User: The target is pyridoxamine 5'-phosphate oxidase from Nitrososphaeria.

Target sequence: MLDEKILSILSRKNFASIATIMPNGYPHVTHVWIDYDQEHNILINTAIGRLKERNTRTNKQVAISIVDSKNPYETVSIMGVIIGKITKGAQDHFDKLAKKYLNLDKYPIINSNEQRVILKIKPEKIFYNLIPLEAKESV

Starting nanobody, numbered sequentially along the chain: QLQLVESGGGLVQAGGSMRLSCAASRNIINYLMGWHRQAPGKQRELVAKILHDYAEYADSVKGRFTISRDNTKNTVYLQMNSLKVEDTAVYYCAAENIFIPAEYWGQGTQVTVSS

Modelled complex:
């Protein structure tokens, strides 16, 4: 289960990096919007056929990294496993993320053939680190 | 690094029209582009924003202002019609990357609406 400090950094407007494993064994890393569900699984919204979606068809192990946008020394690292891919409601979820990240009510459809999908990730190991920033200089 | 330069501001009579332009130093396809304004003594407020061909507007300007973009010229426009004295402000162009936490602002252009 996710600790409150981890839920806090996930809930703030922070971008995440997700690493997936390619068939040749190389990690592939992309920047993503991030969410979580009531069961504290991680949710990543992407499109069917994107490389991160294809890589997770055969290797379900993923890694996620978050660096806080205001304190670069507040970080979360997550080792996780894909436990589901959800297409029903994926556009509504993408619109929810567009509200969080862009303050838009909807994410505009760019390609009518593109199908959104939610990657549902069970966290297996979590590392949280915080080094506070100095709030002001000494006189 | 993305640079934004506004132009097209100036003095206009109430009821008139004006078009603002925002030239970007590089491709803007992956950016949420927007116009904000700050009247004297007030907080900066969102006026309009556009991603691809989808636009949203502040209630105070709906039906009077139109935001548009020309990706081939890396330029965003704000067409302002039926201008009111209340529209007097410094107008800022803004760009927010949709993939990373990076945002950029222009230096602003003054719009003054006289009665």
């Amino acid at each position: 289960m996710l600790d409150e400090k981890i839920l806090s950094i996930l809930s703030r407007k922070n971008f995440a990096s997700i690493a997936t494993i390619m068939p040749n064994g190389y990690p592939h890393v992309t920047h993503v919007w991030i969410d979580y569900d009531q069961e504290h699984n991680i949710l990543i919204n992407t499109a069917i056929g994107r490389l991160k979606e294809r890589n997770t068809r055969t290797n379900k192990q993923v890694a996620i990294s978050i660096v806080d946008s205001k304190n670069p020394y507040e970080t979360v690292s997550i080792m996780g496993v894909i436990i589901g891919k959800i297409t029903k409601g994926a556009q509504d979820h993408f619109d929810k993320l567009a509200k969080k990240y862009l303050n838009l009510d909807k994410y505009p459809i760019i390609n009518s053939n593109e199908q959104r999908v939610i990657l549902k990730i069970k966290p297996e190991k979590i590392f949280y680190n915080l080094i506070p920033l100095e709030a002001k200089e000494s006189v | 690094q993305l640079q934004l330069v506004e132009s097209g501001g100036g003095l206009v009579q109430a009821g008139g029209s004006m078009r603002l332009s925002c030239a970007a130093s590089r491709n803007i396809i992956n950016y949420l582009m927007g116009w904000h304004r700050q009247a004297p003594g007030k907080q900066r407020e969102l006026v309009a924003k556009i991603l691809h061909d989808y636009a949203e507007y502040a209630d105070s300007v709906k039906g009077r202002f139109t935001i548009s973009r020309d990706n081939t010229k890396n330029t965003v426009y704000l067409q302002m019609n039926s201008l009111k004295v209340e529209d007097t402000a410094v107008y800022y162009c803004a760009a927010e990357n949709i993939f990373i936490p990076a945002e950029y602002w222009g230096q602003g252009t003054q719009v003054t609406v006289s009665s």

Model: All structures and binding effects discussed here are predicted, not measured.

User: The first variant is N97→H in the binder's CDR3. What happens?

Model: N97 only grazes target F15. The variant comes out ahead of the start in the prediction and becomes the current lead. Histidine touches F15 just as lightly, so the contacts do not explain the gain.

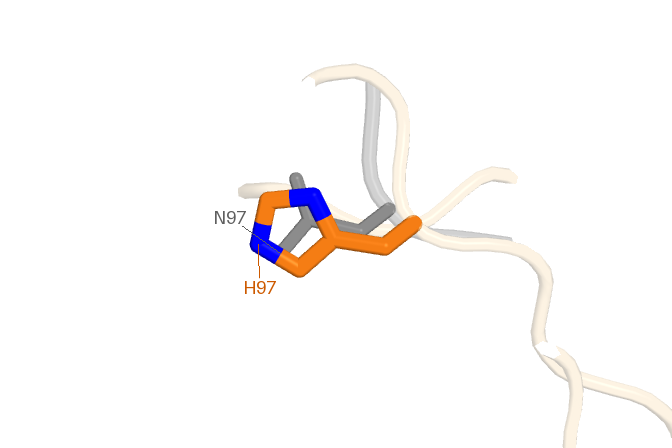
Close-up of N97→H, old side chain in gray and new in orange, with no target residue (otherwise blue) near enough to draw. The close-ups each come from a single predicted structure, whose polar contacts are dashed; the text counts only contacts that most of the models share.

User: What about Y54→L in CDR2?

Model: Y54 rests against target loop residues L104, K106 and P108. Leucine falls behind the current lead in the prediction. It keeps only P108, while binder L32 loses target L104 and binder E56 stops packing against target D105. A smaller hydrophobic side chain probably cannot cover the loop as the ring does.

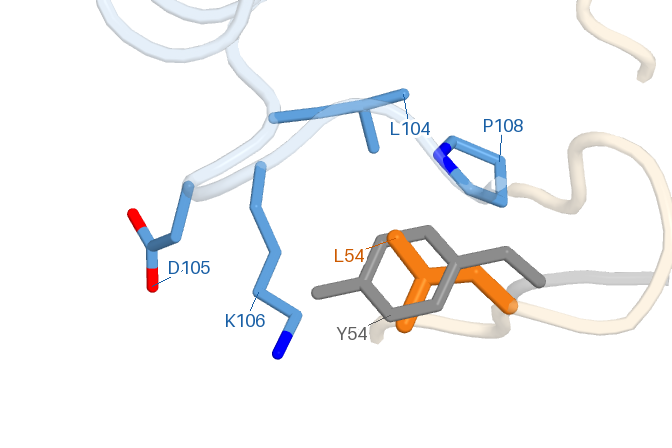
Y54→L beside target L104, D105, K106 and P108.

User: And Y54→N?

Model: This replaces the same ring on target L104, K106 and P108, and the prediction puts it far behind. No reliable pose emerges, so new contacts cannot be assigned. A short, polar amide likely offers too little packing surface.

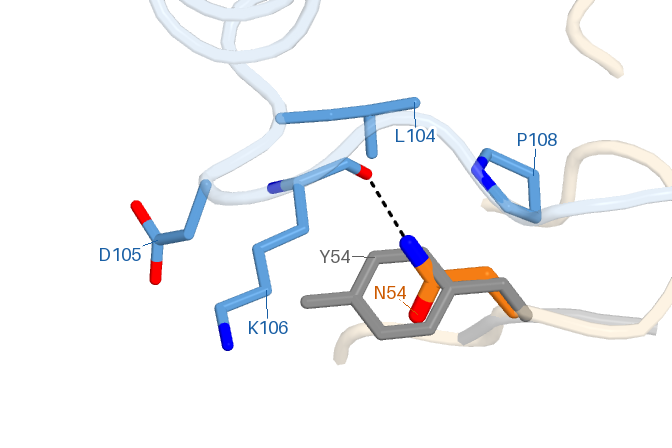
Y54→N with target L104, D105, K106 and P108.

User: How does K49→Y in CDR2 fare?

Model: K49 hydrogen-bonds to the backbone of target N103 and lies against L104. Tyrosine comes out far behind in the prediction, with no trustworthy placement of the binder. A rigid ring probably cannot mimic lysine's flexible reach to that backbone.

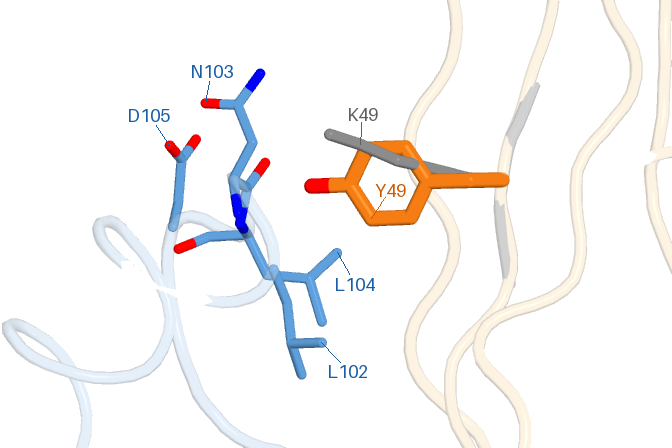
K49→Y laid onto the earlier design's pose, with target L102, N103, L104 and D105.

User: What does Y54→D do?

Model: Aspartate replaces the tyrosine covering target L104, K106 and P108. The variant lands far behind in the prediction, and its pose is uncertain. Losing the ring is the likely cost, perhaps compounded by a negative charge near target D105.

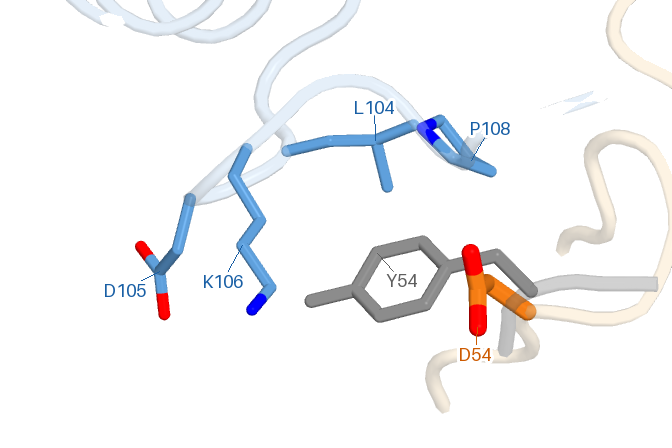
Y54→D near target L104, D105, K106 and P108.

User: How about L32→F in CDR1?

Model: L32 sits against two target leucines, L102 in a helix and L104 in the following loop. In the prediction, phenylalanine ends up far behind. The complex has no dependable arrangement, possibly because the ring, though hydrophobic, is the wrong shape for this spot.

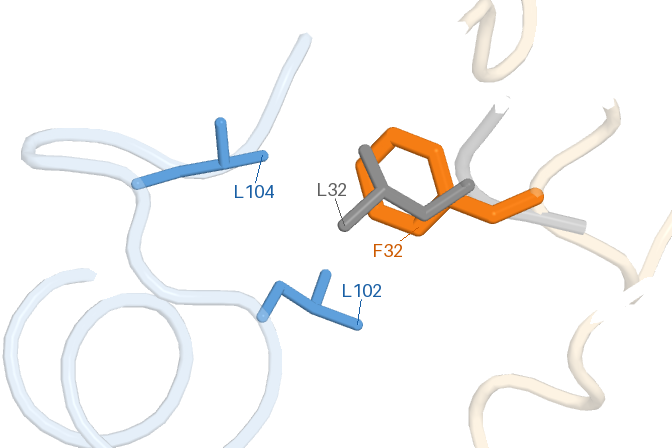
L32→F beside target L102 and L104.

User: What comes of I100→V in CDR3?

Model: I100 leans on H31, in a target strand. Valine comes out about level in the prediction, so the current lead keeps isoleucine. The shorter side chain leaves H31 and just brushes target F15, suggesting that isoleucine's contact contributes little.

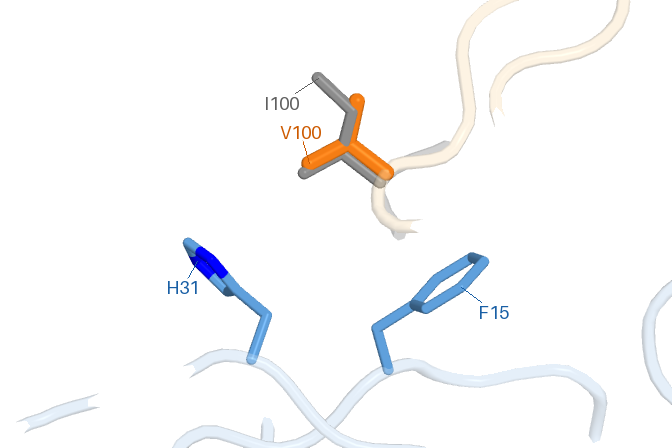
I100→V with target F15 and H31.

User: And L32→H?

Model: The leucine against target L102 and L104 becomes histidine. This variant trails far behind in the prediction and yields no credible pose. A polar ring is probably a poor partner for two aliphatic side chains.

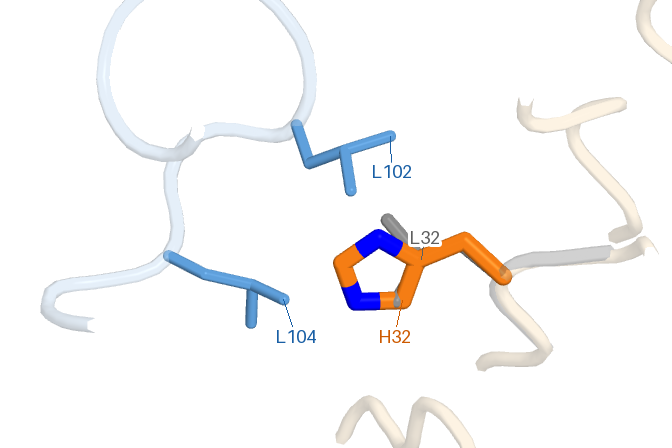
L32→H laid onto the earlier design's pose, with target L102 and L104.

User: What happens with I100→F?

Model: The change again replaces the isoleucine touching target H31. Phenylalanine comes out ahead in the prediction and joins N97→H in the current lead. Its partner is still H31, so the contacts alone do not explain the gain. An aromatic face may fit against histidine better than isoleucine or valine can.

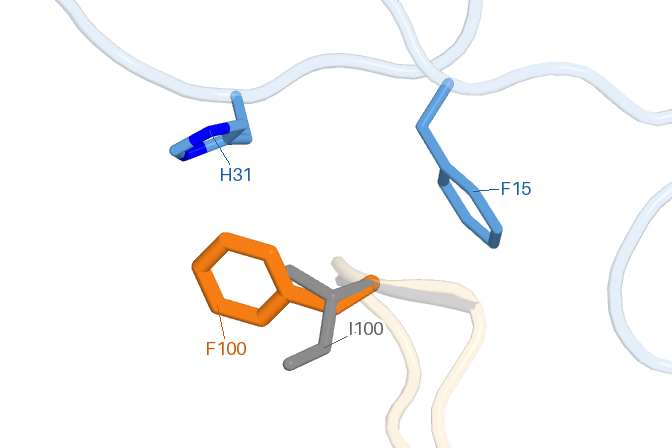
I100→F beside target F15 and H31.

User: How does Y54→N fare on this background?

Model: Y54 still spans target L104, K106 and P108. Asparagine again falls far behind in the prediction, without a reliable pose. The change in CDR3 apparently cannot make up for losing this ring in CDR2.

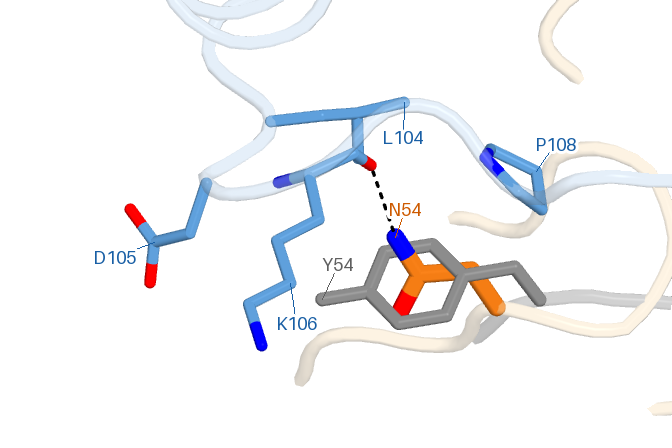
Y54→N alongside target L104, D105, K106 and P108.

User: What about H52→M in CDR2?

Model: H52 contacts target P108 and I110. The prediction has methionine roughly even with the current lead, which stays as it is. Methionine keeps both partners and also reaches target Y107. Its flexible chain seems to fit, but an added contact need not improve predicted binding.

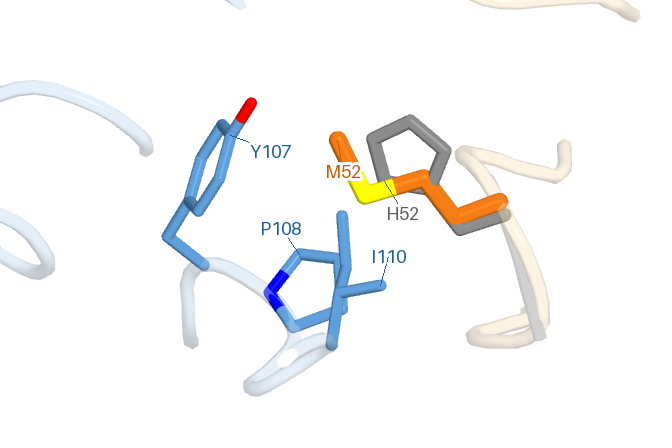
H52→M with target Y107, P108 and I110.

User: And K49→V?

Model: Valine replaces the lysine that bonds to the target's N103 backbone and touches L104. It comes out far behind in the prediction, leaving the binder's placement unresolved. Its short side chain cannot donate a hydrogen bond, and together with the tyrosine result this suggests a need for both reach and an amine tip.

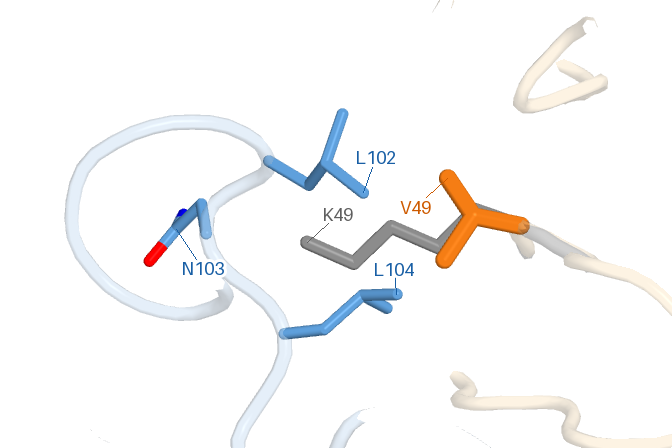
K49→V laid onto the earlier design's pose, with target L102, N103 and L104.

User: What does F99→I in CDR3 do?

Model: F99 makes only glancing contact with target F15 and H31. Isoleucine moves ahead in the prediction, so the current lead now carries it along with N97→H and I100→F. The new side chain settles against target H31, perhaps because a compact, branched shape fits more easily beside binder F100.

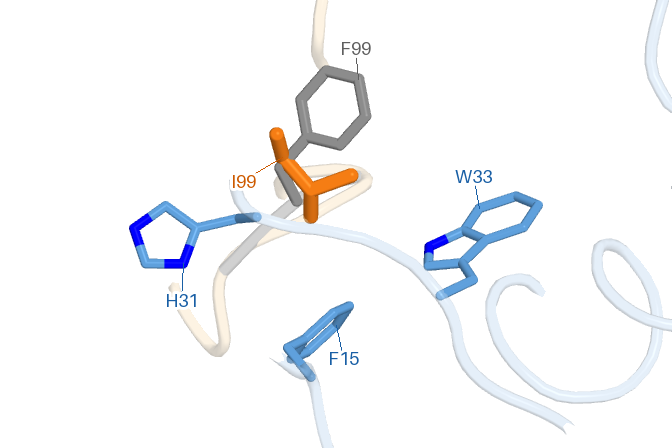
F99→I near target F15, H31 and W33.

User: How does H52→W compare?

Model: H52 lies against target P108 and I110. With tryptophan, the variant drops far behind in the prediction. The pose shifts, and the new ring meets target P108 and I109. Binder L51 trades target Y107 and P108 for L102, binder L32 trades target L102 for N103, and binder K49 approaches the like charge of target K99. The bulky, rigid indole probably displaces the binder where flexible methionine can adapt.

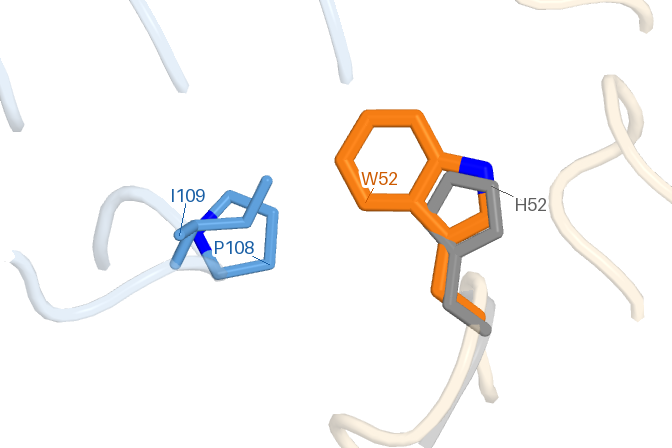
H52→W with the old binder laid onto the new pose, showing target P108 and I109.

User: What about L32→I?

Model: The leucine touching target L102 and L104 becomes its isomer. The prediction places the variant far behind, with no convincing pose. Size and hydrophobicity hardly differ, so shape is the likely issue, as it may be for phenylalanine and histidine.

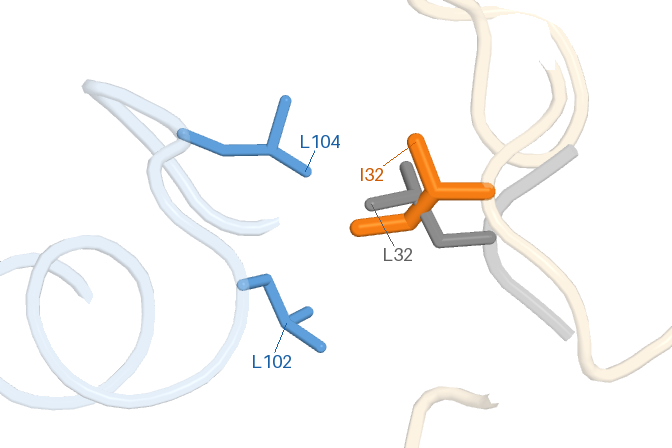
L32→I beside target L102 and L104.

User: Which design is best overall?

Model: The one carrying N97→H, F99→I and I100→F. It comes out far ahead of the start in the prediction, and its interface is modelled with moderate confidence.

Its sequence: QLQLVESGGGLVQAGGSMRLSCAASRNIINYLMGWHRQAPGKQRELVAKILHDYAEYADSVKGRFTISRDNTKNTVYLQMNSLKVEDTAVYYCAAEHIIFPAEYWGQGTQVTVSS

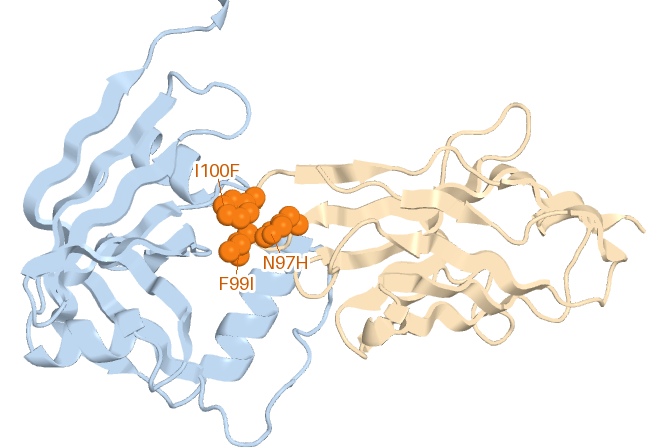
The whole final complex, target in pale blue and binder in pale orange, with side chains that differ from the start as orange spheres.

User: What does this target want from a binder?

Model: The predictions favor a close fit of CDR1 and CDR2 along the target stretch from L102 to I110. In the binder, that means leucine at 32 against target L102 and L104, lysine at 49 for the target's N103 backbone, and tyrosine at 54 over target K106 and P108. Binder position 52 accepts histidine or methionine. In CDR3, the predictions favor isoleucine at 99 and phenylalanine at 100, both against target H31, and histidine at 97 for reasons that remain unclear.

Other modelled contacts are untested by any variant. Binder L51 lies against target L104, Y107 and P108, binder E56 hydrogen-bonds to the backbone of target D105, and binder E96 forms a salt bridge with target K13. The backbone of binder I98 hydrogen-bonds to target W33, and binder P101 rests on target F15.

In the binder, the predictions argue against rings or isoleucine at 32, tyrosine or valine at 49, tryptophan at 52, and smaller side chains at 54, especially polar or acidic ones.